Student: A leucine on one of the target's helices lies against two helices of this 78-residue minibinder. The target is NAD(P)H-nitrite reductase from Halanaerobiales, possibly just one domain of it.

Target sequence: MKNNLCPQCDNLGRDINYTTVDSLVEKEIEGKKYSVCLTENCEVVYFNNLAIYETTDLRVQVWFKEDSTEDSPICYCSKLTRKEIKQAVAKGYNTVEEIREYTTKKLTGHCLTENPLGECCHQALQEEIAKQQ

Starting binder: LSLFERVTMGLSDRQLESIYNHIEHRIEAEGGLSEAQIRAVVKELVGLFFHDASDEEVQILADEFYPRVMERMRRKNQ

Predicted complex (target, then binder):
Amino acid sequence: MKNNLCPQCDNLGRDINYTTVDSLVEKEIEGKKYSVCLTENCEVVYFNNLAIYETTDLRVQVWFKEDSTEDSPICYCSKLTRKEIKQAVAKGYNTVEEIREYTTKKLTGHCLTENPLGECCHQALQEEIAKQQ
Amino acid sequence: LSLFERVTMGLSDRQLESIYNHIEHRIEAEGGLSEAQIRAVVKELVGLFFHDASDEEVQILADEFYPRVMERMRRKNQ
């Protein structure tokens, strides 16, 4: 079946919840079933048979895309950024819990509507911390 | 099959785990919620995850998710 391939990079996308897409795209979206393109160097974020939405169509940076900056959130609901994680790691903090305490950025539980994958940010935080070490 | 069974059979393990994690994290973040407040959180998030479901369907699903959420949180605290 040929229904989840990114129209730009041809990599297999992942199913993504409609509510996530509708919450983050800055225009009215078309259709109800979406895929997310996970490819770092691809500008496409969400797509289906009817529409393509790129990084510039979203109200937030997408942390795993090449065009994101150090100001990108890694935890969107608490607005904990790549830069803040880098600063915390430089001071010797290296767990999610330590970094949340140091930055005073706590979990709020709103990731479905604020995170570009509609997922909890715990794994993304762990991966970013590891990259900064 | 019940509505809950039909709906959850259509989900991947990752998708189902995501639903539980969002609900549980919201409950943890609020802290000190009553049973009624927890049920309201479950219903809110079920409605967001299943955006096409009717209000009646959301309530049925939320009533099924609630005891499973509570059991998962109980096990985490052991």
């Amino acid at each position: 079946m040929k229904n989840n391939l990114c129209p730009q990079c041809d990599n297999l996308g992942r199913d993504i919840n409609y509510t996530t897409v509708d919450s983050l795209v800055e225009k009215e979206i078309e259709g109800k079933k979406y895929s997310v393109c996970l490819t770092e160097n691809c500008e496409v974020v969400y797509f289906n048979n009817l529409a393509i939405y790129e990084t510039t169509d979203l109200r937030v940076q997408v942390w795993f895309k090449e065009d994101s900056t150090e100001d990108s959130p890694i935890c969107y609901c608490s607005k904990l950024t790549r830069k803040e994680i880098k600063q915390a790691v430089a001071k010797g903090y290296n767990t999610v819990e330590e970094i949340r305490e140091y930055t005073t950025k706590k979990l709020t539980g709103h990731c479905l509507t604020e995170n570009p994958l509609g997922e909890c940010c715990h794994q993304a935080l762990q991966e970013e911390i590891a990259k900064q070490q | 099959l019940s509505l809950f069974e039909r709906v959850t059979m259509g989900l991947s393990d990752r998708q189902l785990e995501s639903i539980y994690n969002h609900i549980e994290h919201r409950i943890e973040a609020e802290g000190g919620l009553s049973e009624a407040q927890i049920r309201a959180v479950v219903k809110e998030l079920v409605g967001l995850f299943f955006h096409d479901a009717s209000d009646e369907e959301v309530q049925i699903l939320a009533d099924e998710f609630y005891p499973r959420v509570m059991e998962r949180m109980r096990r985490k605290n052991q």

How should I read the outcomes of changes to the binder?

Tutor: Every structure and outcome here is a computer prediction, not a measurement. Each round makes one change to the running best and is compared with it.

Student: What does H22N do, in the binder's second helix?

Tutor: It is expected to enhance affinity greatly and becomes the running best. His22 rests against the target's Cys111 and that leucine, Leu112, and hydrogen-bonds to the backbone of target Gly118. Asn22 gives up Cys111, keeps the rest and adds a hydrogen bond to Leu112's backbone. Binder Ser18 also gains a bond to Gly118's backbone. The compact amide probably fits this stretch of main chain better than a ring.

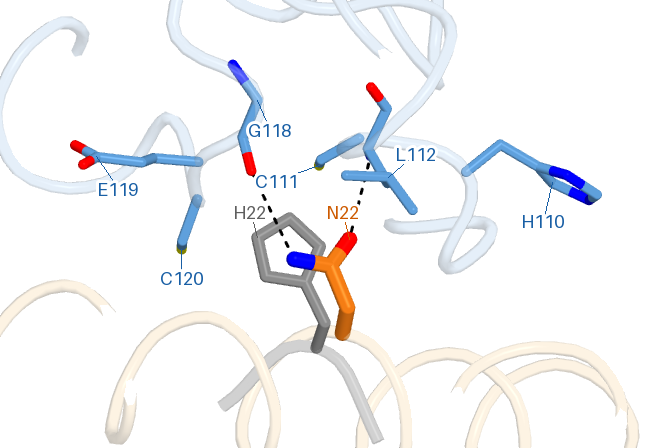
H22N, with the old side chain gray, the new one orange and target residues, including Cys111, Leu112 and Gly118, blue. These views use one predicted model apiece and draw its polar contacts as dashes; the description keeps to bonds found in a majority of the models.

Student: And A29L, further along that helix?

Tutor: It comes out far behind in the prediction. Ala29 nestles against target Thr108, whereas the leucine variant cannot be placed reliably on the target. There may be room for little more than a methyl group.

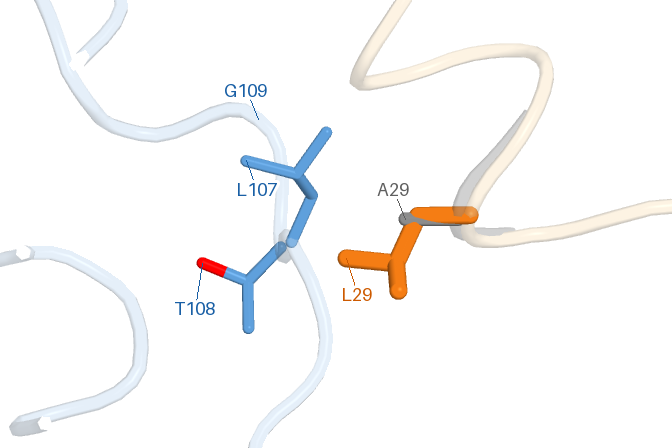
A29L overlaid on the earlier pose, beside target Leu107, Thr108 and Gly109.

Student: What about S18N, also in the second helix?

Tutor: It is predicted to boost binding substantially, and joins H22N in the running best. Asn18 keeps serine's hydrogen bond to the backbone of target Gly118 and also leans against Glu119. That extra reach seems to outweigh the contact that binder Leu48 loses with target Leu112.

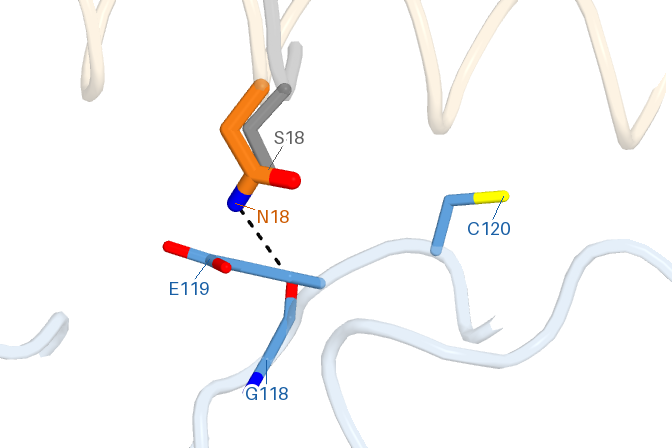
S18N beside target Gly118, Glu119 and Cys120.

Student: How does E28L fare?

Tutor: It is predicted to be tolerated, with about the same binding, so the running best keeps Glu28. This second-helix glutamate only grazes target Leu107, and leucine finds no lasting contact. A hydrophobic side chain presumably gains little without a surface to cover.

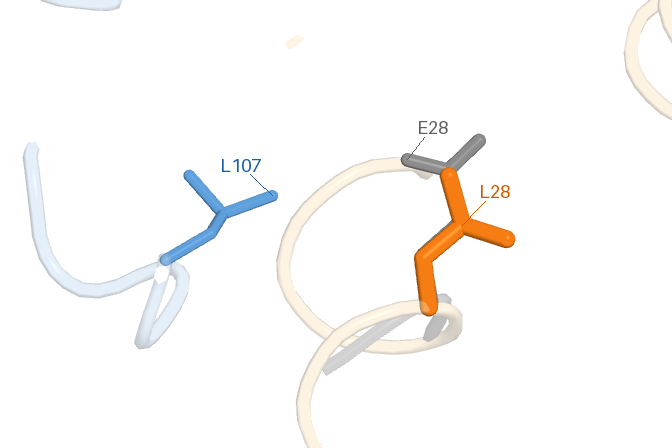
E28L near target Leu107.

Student: What happens with A29S?

Tutor: Affinity is expected to be sharply reduced. Alanine's contact with target Thr108 gives way to an uncertain binding arrangement. Serine is only slightly larger, but its hydroxyl is costly to bury without a partner. Together with leucine, it suggests that this spot needs something both small and nonpolar.

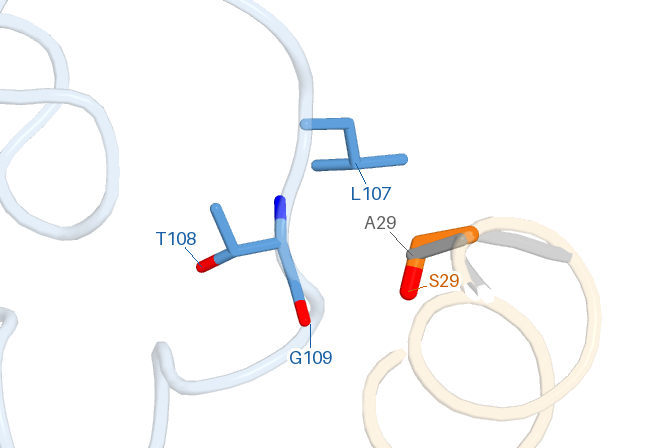
A29S superimposed on the earlier pose, with target Leu107, Thr108 and Gly109.

Student: And N22D?

Tutor: That is predicted to be very damaging. Asn22 bonds to the backbone of target Leu112 and Gly118, while the aspartate variant has no dependable placement. The shapes are similar, but aspartate is charged and cannot donate hydrogen bonds to backbone carbonyls, which may be what this position requires.

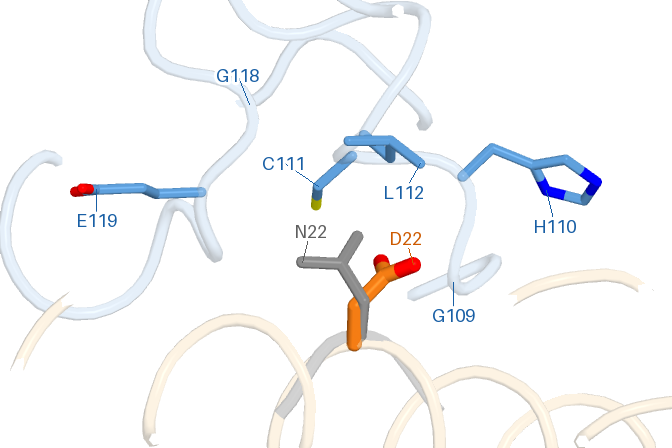
N22D laid onto the earlier pose, near target Cys111, Leu112 and Gly118.

Student: What does R26K do in the second helix?

Tutor: It is predicted to diminish binding severely. Arg26 lies along target Gly109 and His110 and hydrogen-bonds to Gly109's backbone. Lys26 holds no consistent contact, the binder shifts, and its Asn18 loses touch with target Glu119. Positive charge alone seems insufficient without arginine's flat guanidinium group and its several donors.

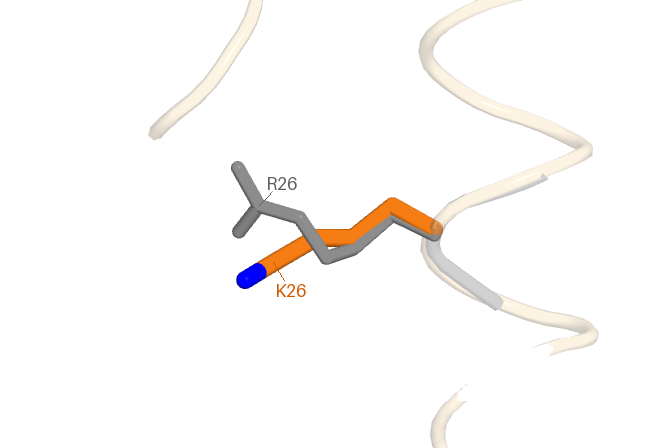
R26K, with the old binder laid onto the new pose and no target residue near enough to draw.

Student: How about L48Q, in the third helix?

Tutor: It comes out behind in the prediction. Both residues hydrogen-bond to target Thr19 through their own backbone, but glutamine loses leucine's packing against it. Binder Arg26 gains a hydrogen bond to target His110, apparently too little to compensate.

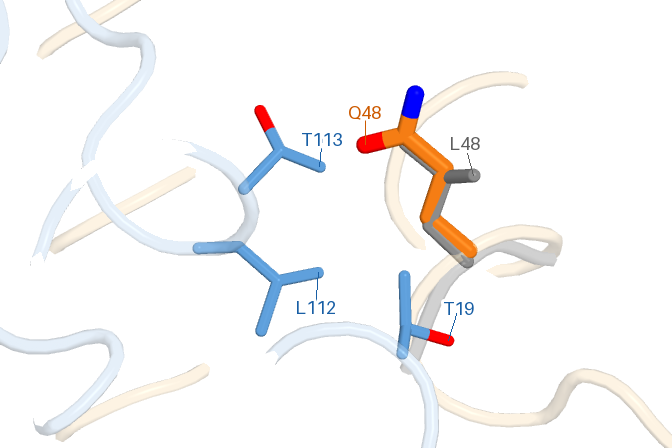
L48Q beside target Thr19, Leu112 and Thr113.

Student: What does A29L do now that the binder carries Asn18?

Tutor: Again it is expected to reduce affinity greatly. Ala29 still sits against target Thr108, and leucine again leaves no convincing complex. Asn18, at a distance along the helix, seems unable to offset the likely crowding.

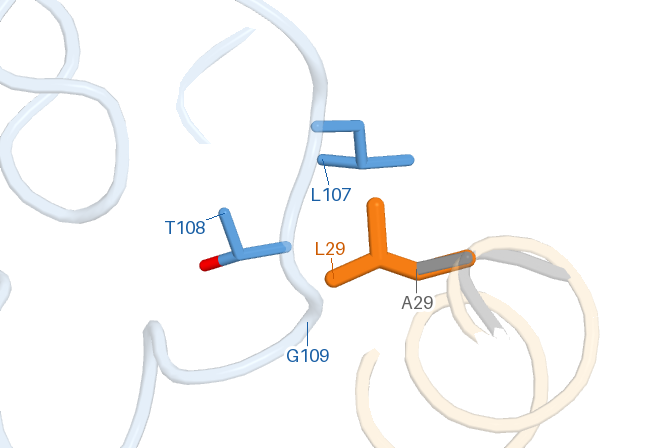
A29L overlaid on the earlier design's pose, near target Leu107, Thr108 and Gly109.

Student: And L48I?

Tutor: The prediction puts it far behind. Ile48 retains leucine's backbone bond and packing with target Thr19, and even adds contact with Leu112, so the contacts don't explain the result. Isoleucine branches closer to the backbone, which might suit this helix less well.

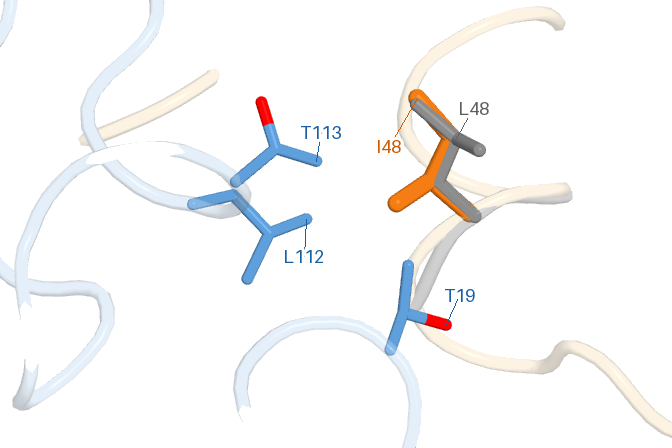
L48I with target Thr19, Leu112 and Thr113.

Student: What comes of R26N?

Tutor: Binding is predicted to be greatly diminished. Where arginine engages target Gly109 and His110, asparagine leaves the binder's position in doubt. It can donate hydrogen bonds but is much shorter. With the lysine result, this suggests that both reach and the shape of the tip matter.

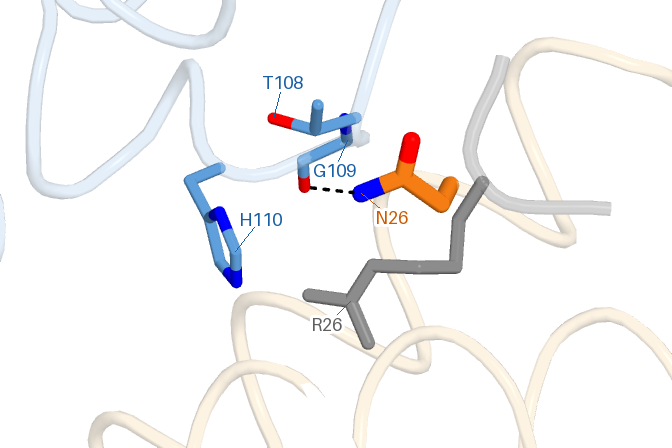
R26N near target Thr108, Gly109 and His110.

Student: How does L48F compare?

Tutor: It is predicted to be strongly damaging. Phe48 keeps the backbone bond to target Thr19, but its side chain rests on Leu112 instead of Thr19. Since isoleucine keeps Thr19 and also falls behind, leucine's particular shape may matter more than any one contact.

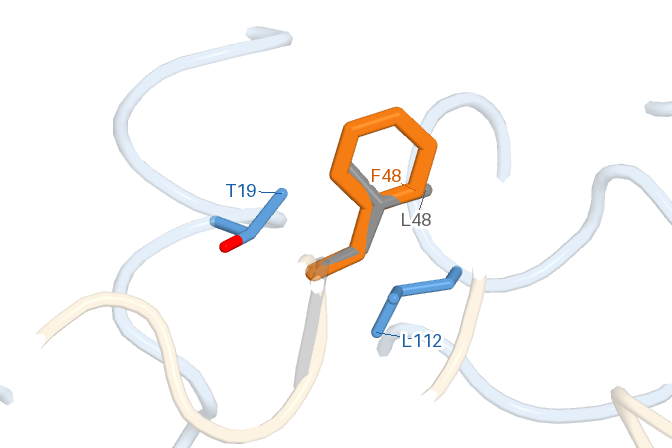
L48F beside target Thr19 and Leu112.

Student: What about E28R?

Tutor: A large reduction in affinity is expected. Glu28 scarcely brushes target Leu107, yet with arginine no trustworthy arrangement emerges. That faint contact can't account for it, and leucine shows that the negative charge is dispensable in the prediction. Added positive charge or length may be the trouble.

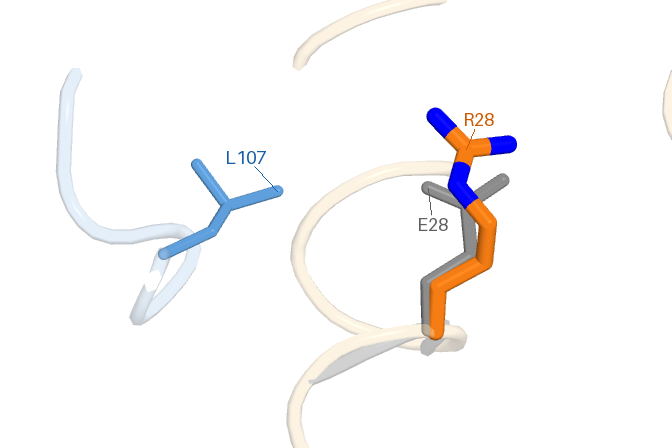
E28R superimposed on the earlier pose, near target Leu107.

Student: And F49A, in the third helix?

Tutor: This change comes out far behind in the prediction. Ala49 preserves the bond from its backbone to target Asn17 but loses phenylalanine's contact with Leu112. The ring probably supplies hydrophobic cover that a methyl group cannot.

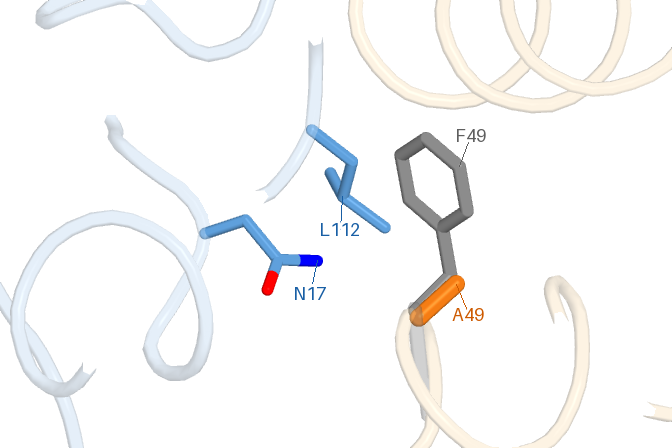
F49A with target Asn17 and Leu112.

Student: What does N22F do?

Tutor: It is predicted to diminish binding steeply. Asn22 touches target Leu112 and bonds to the backbone there and at Gly118, whereas the phenylalanine variant finds no clear seat. Its bulky ring cannot make those bonds, which fits the inference that this position needs a compact donor.

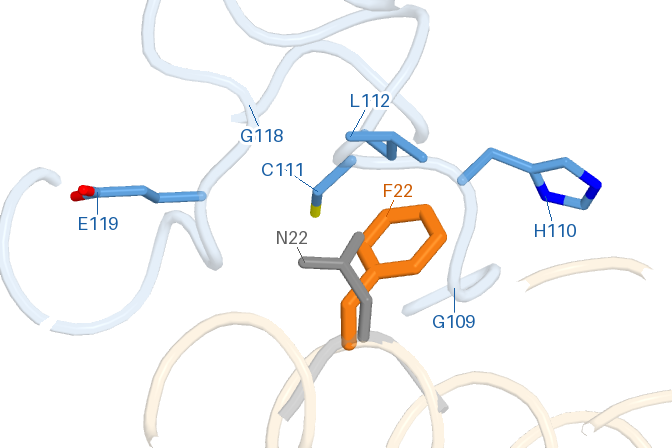
N22F laid onto the earlier pose, beside target Cys111, Leu112 and Gly118.

Student: And N18Q?

Tutor: It is expected to reduce affinity, so Asn18 stays. Gln18 keeps the bond to target Gly118's backbone and the contact with Glu119, and adds a bond to Leu117's backbone. The contacts offer no reason for the decline, though a longer, more flexible side chain may cost more to hold still.

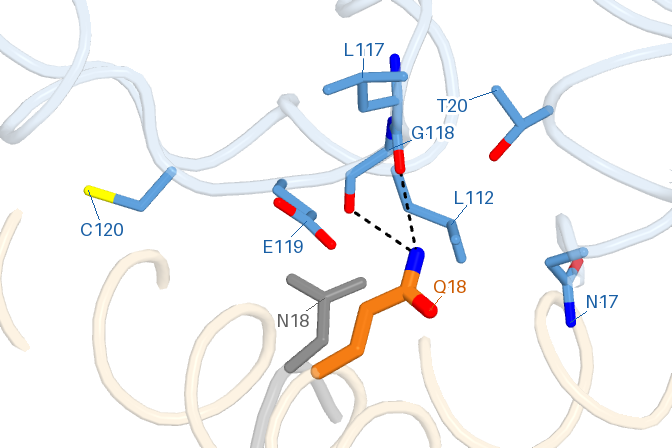
N18Q among target residues including Leu117, Gly118 and Glu119.

Student: Which design is best overall?

Tutor: The one carrying S18N+H22N comes out far ahead of the start in the prediction, with a confidently modelled interface.

Final binder: LSLFERVTMGLSDRQLENIYNNIEHRIEAEGGLSEAQIRAVVKELVGLFFHDASDEEVQILADEFYPRVMERMRRKNQ

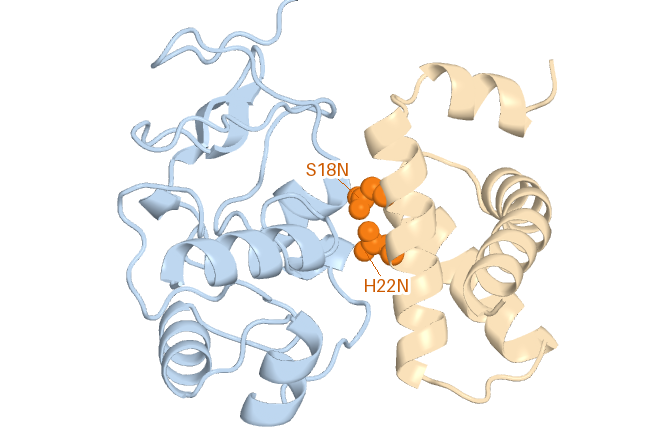
The whole final complex, with the target pale blue, the binder pale orange and the S18N+H22N side chains as orange spheres.

Student: So what does this target want from a binder?

Tutor: The predictions favor a helix whose side chains hydrogen-bond to the target's backbone: asparagine at binder position 18 for Gly118, asparagine at 22 for Leu112 and Gly118, and arginine at 26 for Gly109. They also favor closely fitted nonpolar groups, with binder Ala29 against target Thr108, Leu48 against Thr19 and Phe49 against Leu112.

The model adds salt bridges from binder Arg14 to target Glu119 and from Asp52 to Lys32, while binder His25 touches target Leu107 and Cys120, and binder His51 touches Tyr18. No round tests those positions.

On the binder, the predictions argue against bulk or polarity at 29, a ring or negative charge at 22, and lysine or asparagine at 26. They also disfavor serine or glutamine at 18, arginine at 28, removing the ring at 49, and replacing Leu48 even with isoleucine.